The target is an Aeromicrobium protein annotated as a member of the polyketide cyclase/dehydrase and lipid transport family.

Target sequence: MSDRAYEFRSVWDVEEPPERLWRTLEQFLEQDDPLPWWDAVSVTAHRGEEIDLVARSAFGYRLRFTVHDLDLQPTTTMRFRSRGDLEGSAHLDFAPGRPGRTLLTIDWHVDTTAPWMRRSERLLRPAFVLAHGLVMRSGERRLNRWLRQRG

The site combines a largely nonpolar helical surface, running from W116 to R137 and edged with arginines, with the loop and strand residues A58 to Y61. An 87-residue minibinder faces it with two helices.

Starting design: DDEEEEIEEEILRMLRHMMSFAAKILEEEEEDDDDDDDDAEILERLFDVLAKILSEFYDRNGGDNEELRALFMAFAALRYRFKRRRR

Backbone model:
């Protein structure tokens, strides 16, 4: 087990029931930009089943990585792997929350590969963990905003 | 040697952004009377992390690094504003 691996867990309380949220996400995946609501994340290429991304940390650094091997189990789970600055795998679980809402659990097991991050990890690991949490918090807030403005 | 300087510059850049982010959250909370407990928790976590990083950098570089001294002073001022508001 790598001492440098991160195990991130975020739970989003999304303002849409699971079946509808799933269809919304499927429609995004058919677009050139599958994450149009997420201002901290830019899609730089969408090549078949691979998606190239740039995530901008709240703390000013950027992470470039590719999402691949997307595995979809409609309305229940989504899995993918990543390579690049964030290298590992993710699991998204779609569960009913309060009426009309989804509890979306996002588990992400990754290594950081940038040399400055690896060399500074002993000192900066708590900051990197916090930075990840902030990007994910922004994702939840922006998705819910997008859903409200849709209609 | 050049690689070590680049790493230290990346860390300082990150610290500057962390400080700017903290200031932004604190300013937004002061304008919006609807206090969010999540924002207060974020600021507590952020200040704890900043304190640790700045302290370790200060120990390594001493008081001669002017940018680090400025960051430490800015940190202290932001933390004081946050704690005063919480009283």
């Amino acid at each position: 087990m790598s001492d440098r691996a991160y195990e991130f867990r975020s739970v989003w309380d999304v303002e849409e029931p699971p079946e509808r949220l799933w269809r919304t996400l499927e429609q995004f995946l058919e677009q050139d930009d599958p994450l149009p609501w997420w201002d901290a994340v830019s899609v730089t290429a969408h090549r078949g089943e691979e998606i190239d991304l740039v995530a901008r940390s709240a703390f000013g650094y950027r992470l470039r990585f590719t999402v691949h091997d997307l595995d979809l189990q409609p309305t229940t789970t989504m899995r993918f792997r990543s390579r690049g600055d964030l290298e590992g795998s993710a699991h998204l679980d779609f569960a009913p929350g309060r009426p009309g809402r989804t509890l979306l659990t996002i588990d992400w097991h990754v290594d950081t590969t940038a040399p400055w991050m690896r060399r500074s990890e002993r000192l900066l690991r708590p900051a990197f963990v916090l930075a990840h949490g902030l990007v994910m918090r922004s994702g939840e807030r922006r998705l819910n905003r997008w859903l409200r403005q849709r209609g | 040697d050049d690689e070590e300087e680049e790493i230290e510059e990346e860390i300082l850049r990150m610290l500057r952004h962390m400080m700017s982010f903290a200031a932004k959250i604190l300013e937004e909370e002061e304008e919006d009377d609807d206090d969010d407990d999540d924002d207060a928790e974020i600021l507590e976590r952020l200040f704890d992390v900043l304190a640790k990083i700045l302290s370790e950098f200060y120990d390594r570089n001493g008081g001669d690094n002017e940018e680090l001294r400025a960051l430490f002073m800015a940190f202290a001022a932001l933390r004081y504003r946050f704690k005063r508001r919480r009283r």

All structures and binding effects described here are computed, not measured. Substitutions always refer to the binder.

## Variant 1

How does F21G compare with the starting design?

Prediction: It is far inferior by the score. F21, in helix 1, lies against target A58, F59 and L134, and with glycine no reliable complex emerges. Losing the ring probably leaves this nonpolar patch uncovered, and glycine may also loosen the helix.

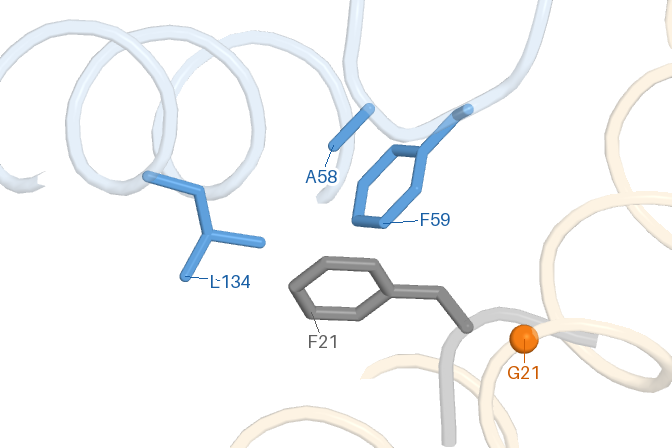
F21G beside target A58, F59 and L134, with the old side chain gray, the new orange and target residues blue. These views use one predicted model apiece and draw its polar contacts as dashes; a bond that most other predictions lack is treated as absent in the text.

## Variant 2

What do M18L, I42E and L46V do together?

Prediction: The calculation strongly disfavors them. Position 18 in helix 1 keeps target F59 but loses A127, while position 46 in helix 2 keeps L130 but loses F59. Nearby E42 forms salt bridges with target R137 and R141, which apparently cannot offset thinner nonpolar packing.

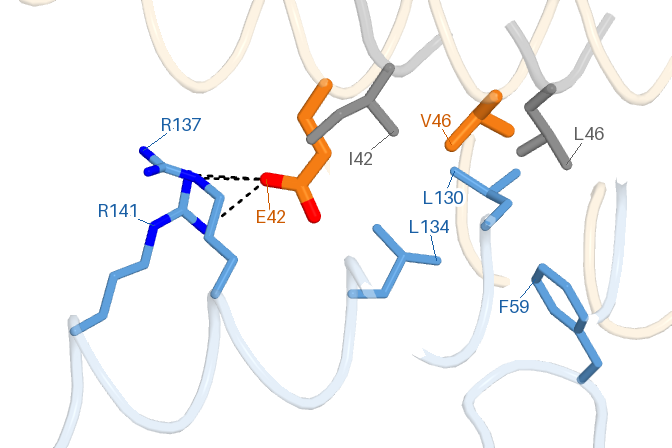
I42E and L46V with target F59, L130, L134, R137 and R141.

## Variant 3

What follows from D36W?

Prediction: The score is about level. Helix 2 loses a salt bridge to target R137, and the tryptophan finds no lasting partner. Binder D35 now pairs with target R141, perhaps compensating.

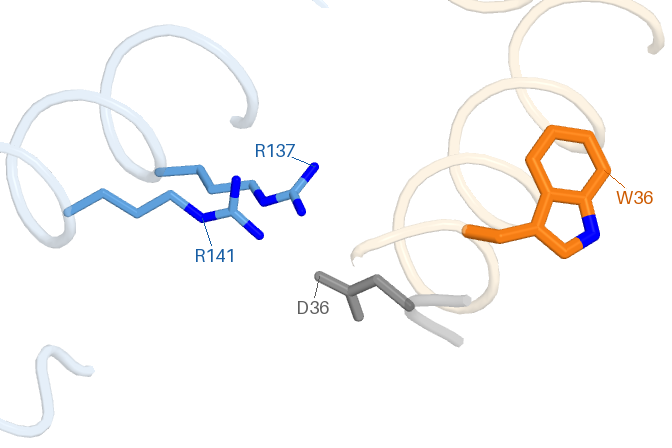
D36W with target R137 and R141.

## Variant 4

How do E3M, D39N and L46E fare?

Prediction: The calculation shows no real preference. M3 replaces a salt bridge to target R119 with packing, N39 gives up the bridge to R137, and E46 still touches F59 and L130. Neither bridge seems essential.

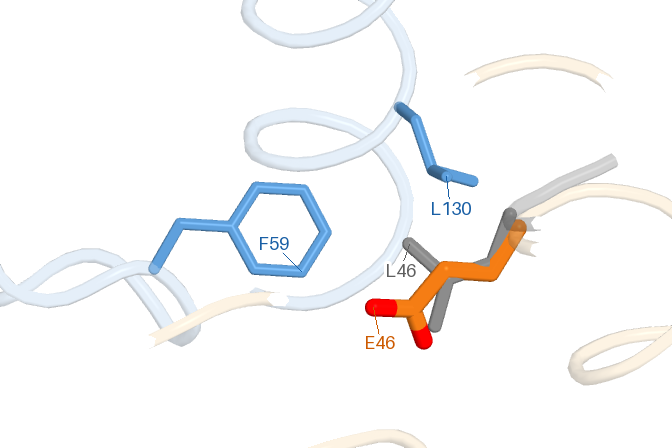
L46E with target F59 and L130.

## Variant 5

What happens with M14W, M18L and R45I?

Prediction: This variant is heavily disfavored, and its placement is uncertain. Binder M14 normally nestles among target F59, Y61, W116, L124, A127 and F128, where rigid tryptophan may not fit. However, M18L and the change at R45, which borders target L130, could also contribute.

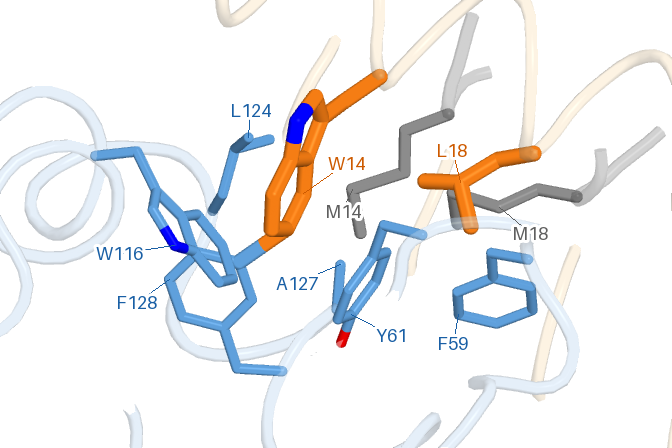
M14W and M18L with target F59, Y61, W116, L124, A127 and F128.

## Variant 6

How does the combination E10R, M18L and F21D score?

Prediction: It is far inferior, with no dependable binding arrangement. Binder E10 had rested on target W116, and M18 and F21 on F59. Aspartate in the nonpolar setting of position 21 is plausibly costly, though its effect is not isolated.

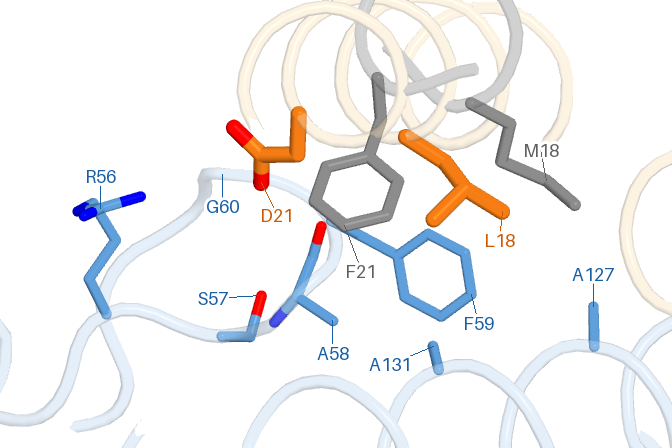
F21D and M18L near target A58, F59, G60 and A127.

## Variant 7

What is the effect of I11A?

Prediction: The calculation favors it, making it the running best. I11 in helix 1 pressed against target S120 and L124, whereas alanine only grazes L123 and L124. Binder E6 takes over from E3 in the salt bridge to target R119, and V49 gains L130. The smaller, helix-friendly residue may let the binder settle more comfortably.

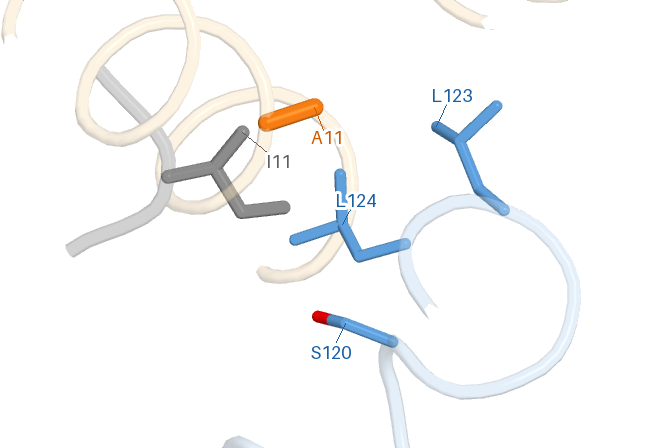
I11A with target S120, L123 and L124.

## Variant 8

With A11 in place, what does I7T do?

Prediction: It is inferior by the score. I7 leans on target R119, while threonine only brushes R119 and S120, and binder M14 loses target A127. The larger nonpolar side chain probably steadies helix 1 against the arginine's carbon chain.

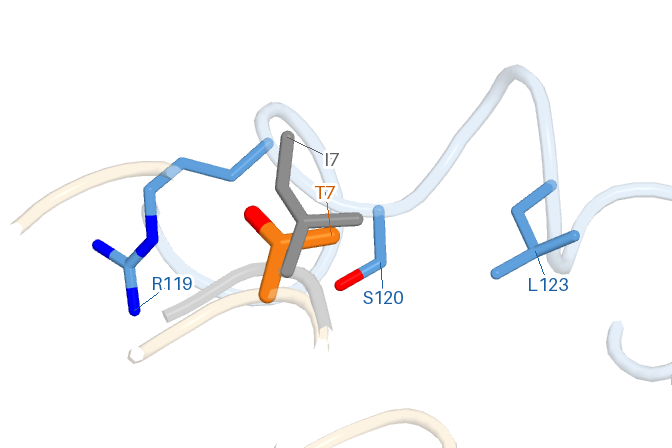
I7T with target R119, S120 and L123.

## Variant 9

How do L46T, V49A and L54I compare with the running best?

Prediction: Together they are superior by the score and are carried forward. In helix 2, T46 keeps target L130 but releases F59, and A49 retains only P126. Position 54 has no persistent target contact either way. Binder A11 now meets target L123, I53 gains P126, and E56 forms a salt bridge with R122. Smaller side chains may allow closer seating, but no single substitution can be credited.

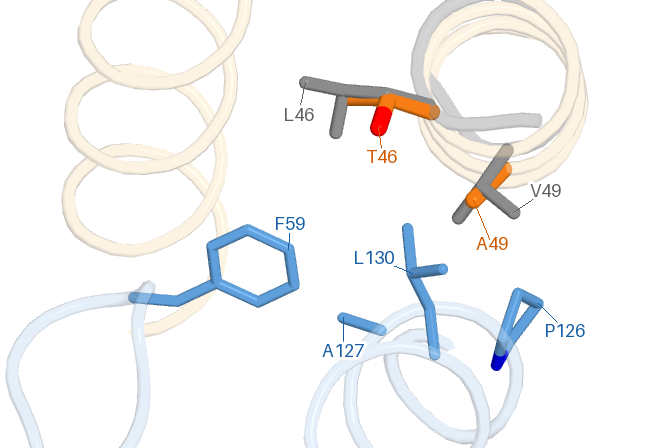
V49A and L46T with target F59, P126, A127 and L130.

## Variant 10

What does the charge reversal E56R bring?

Prediction: The score hardly moves. The salt bridge from helix 2 to target R122 gives way to a hydrogen bond with that residue's backbone. Arginine also keeps target L123 and adds P126, which may balance the exchange.

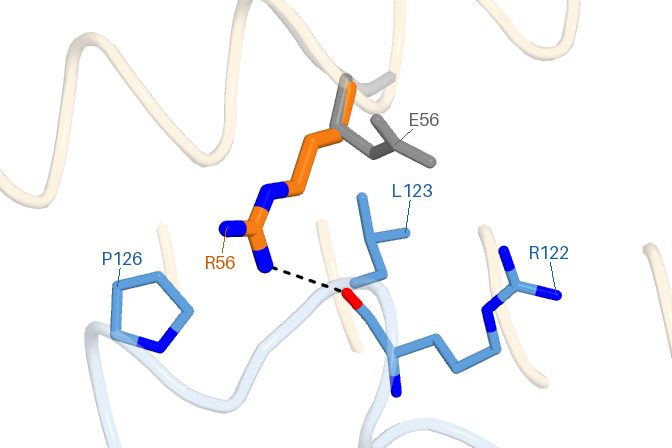
E56R with target R122, L123 and P126.

## Variant 11

What comes of E3R, E10P and I53L?

Prediction: The calculation disfavors them by a wide margin. R3 loses a faint contact with target R119, and L53 keeps L123 and L124 but loses P126 and A127. P10 still touches target W116, yet proline may distort helix 1, consistent with binder E6 losing its bridge to R119.

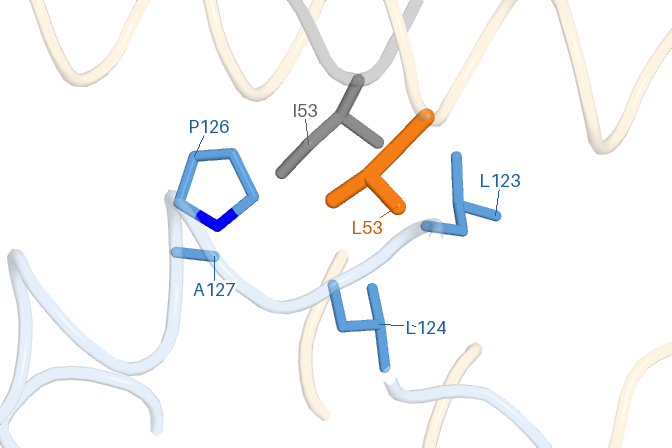
I53L with target L123, L124, P126 and A127.

## Variant 12

How do H17R, R45M and E56R perform?

Prediction: They roughly tie with the running best. R17 preserves histidine's contacts with target F59 and G60, and R56 again reaches the R122 backbone. M45 removes a positive charge near target R137 and touches both it and L130, but binder D38 and I42 stop packing against R137. Gains and losses may cancel.

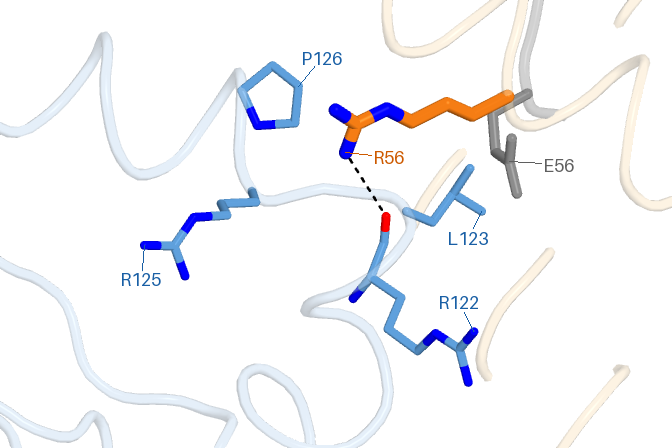
E56R with target R122, L123, R125 and P126.

## Variant 13

What results from E10W, M18G and R45V?

Prediction: By the score, this variant is greatly inferior. W10 stays on target W116 and V45 meets L130, but G18 scarcely reaches A58 and F59. Binder M14 also loses target W116 and A127. A cavity at position 18 is a plausible cause, though not separable here.

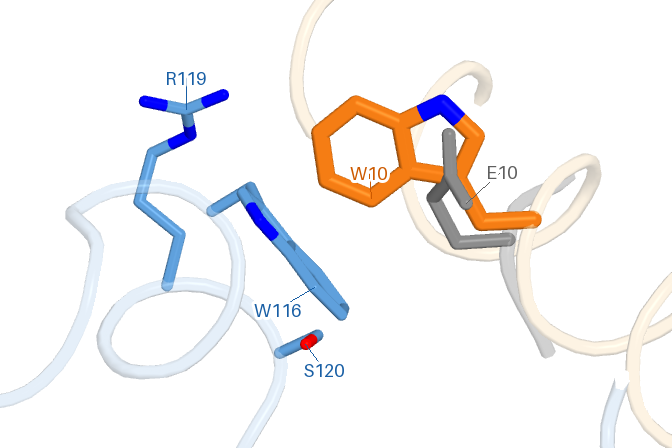
E10W with target W116, R119 and S120.

## Variant 14

What does M18Q do alone?

Prediction: It is strongly disfavored, and the calculation cannot place the binder reliably. Glutamine resembles methionine in length but brings a polar amide to the spot beside target F59 and A127, suggesting that nonpolar character matters here.

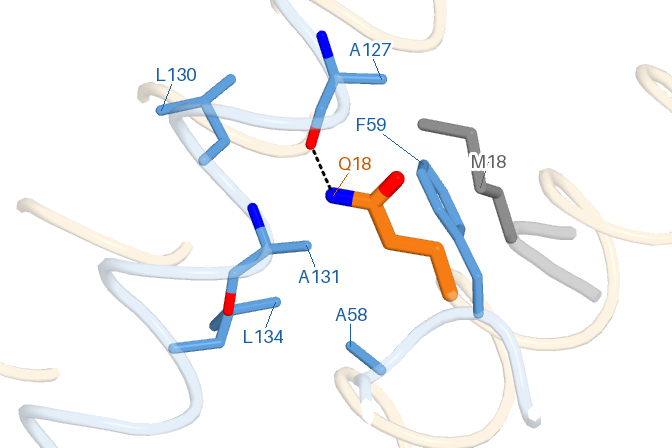
M18Q with target A58, F59, A127, L130, A131 and L134.

## Variant 15

How does E41Q fare?

Prediction: The score is essentially unchanged. E41 in helix 2 only skims target R137, and glutamine makes no lasting contact, so this charge seems to contribute little.

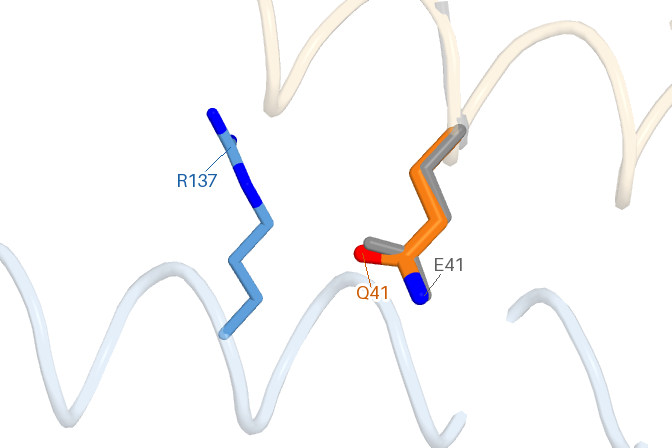
E41Q with target R137.

## Variant 16

What is the outcome of I42P, K52Q and R60M?

Prediction: The variant is far inferior by the score and yields no trustworthy complex. In the running best, I42 contacts target L134 and R137, K52 contacts P126, and R60 contacts L123. Proline may disrupt helix 2, although the other substitutions could share responsibility.

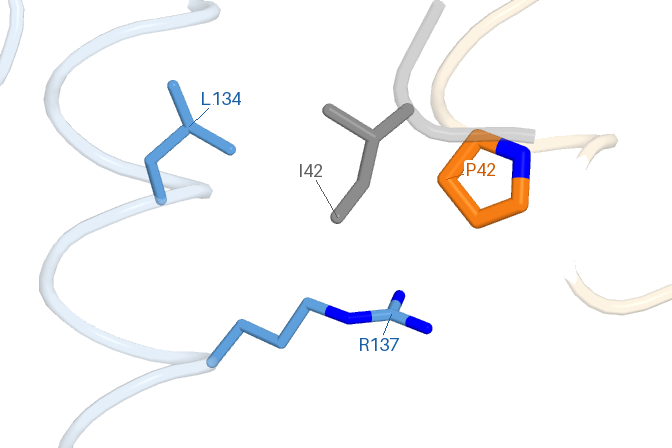
I42P, laid onto the earlier design's pose, with target L134 and R137.

## What the target wants

The best design overall is variant 9, carrying I11A, L46T, V49A and L54I. It is far superior to the start by the score, and its interface is predicted with confidence.

Final design: DDEEEEIEEEALRMLRHMMSFAAKILEEEEEDDDDDDDDAEILERTFDALAKIISEFYDRNGGDNEELRALFMAFAALRYRFKRRRR

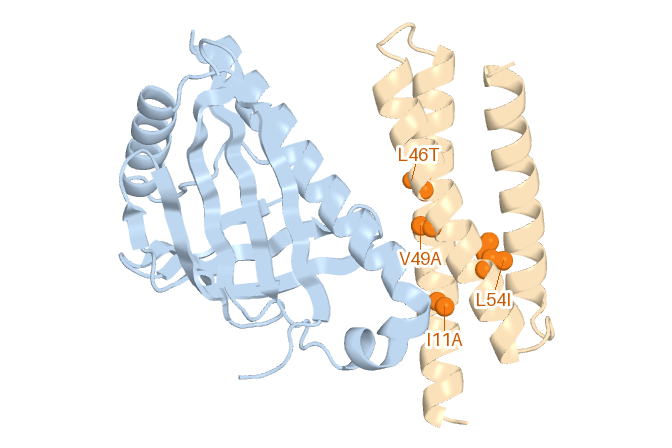
The final complex, with the target pale blue, the binder pale orange and side chains that differ from the start as orange spheres.

The predictions favor a nonpolar core around target F59, formed by binder M14, M18 and F21. Single substitutions support methionine at 18, the aromatic ring at 21 and, farther along helix 1, isoleucine at 7 against target R119. The case for M14, I42 and I53 rests on their contacts and on combined substitutions.

More bulk is not always preferred. Alanine is favored over isoleucine at binder position 11, and T46 and A49 are favored as a set with I54. Charges at the rim, at binder positions 3, 36, 39, 41 and 56, appear adjustable. The predictions argue against glycine or polar side chains at 18 and 21 and, less directly, against leucine at 18, tryptophan at 14 and proline within either helix.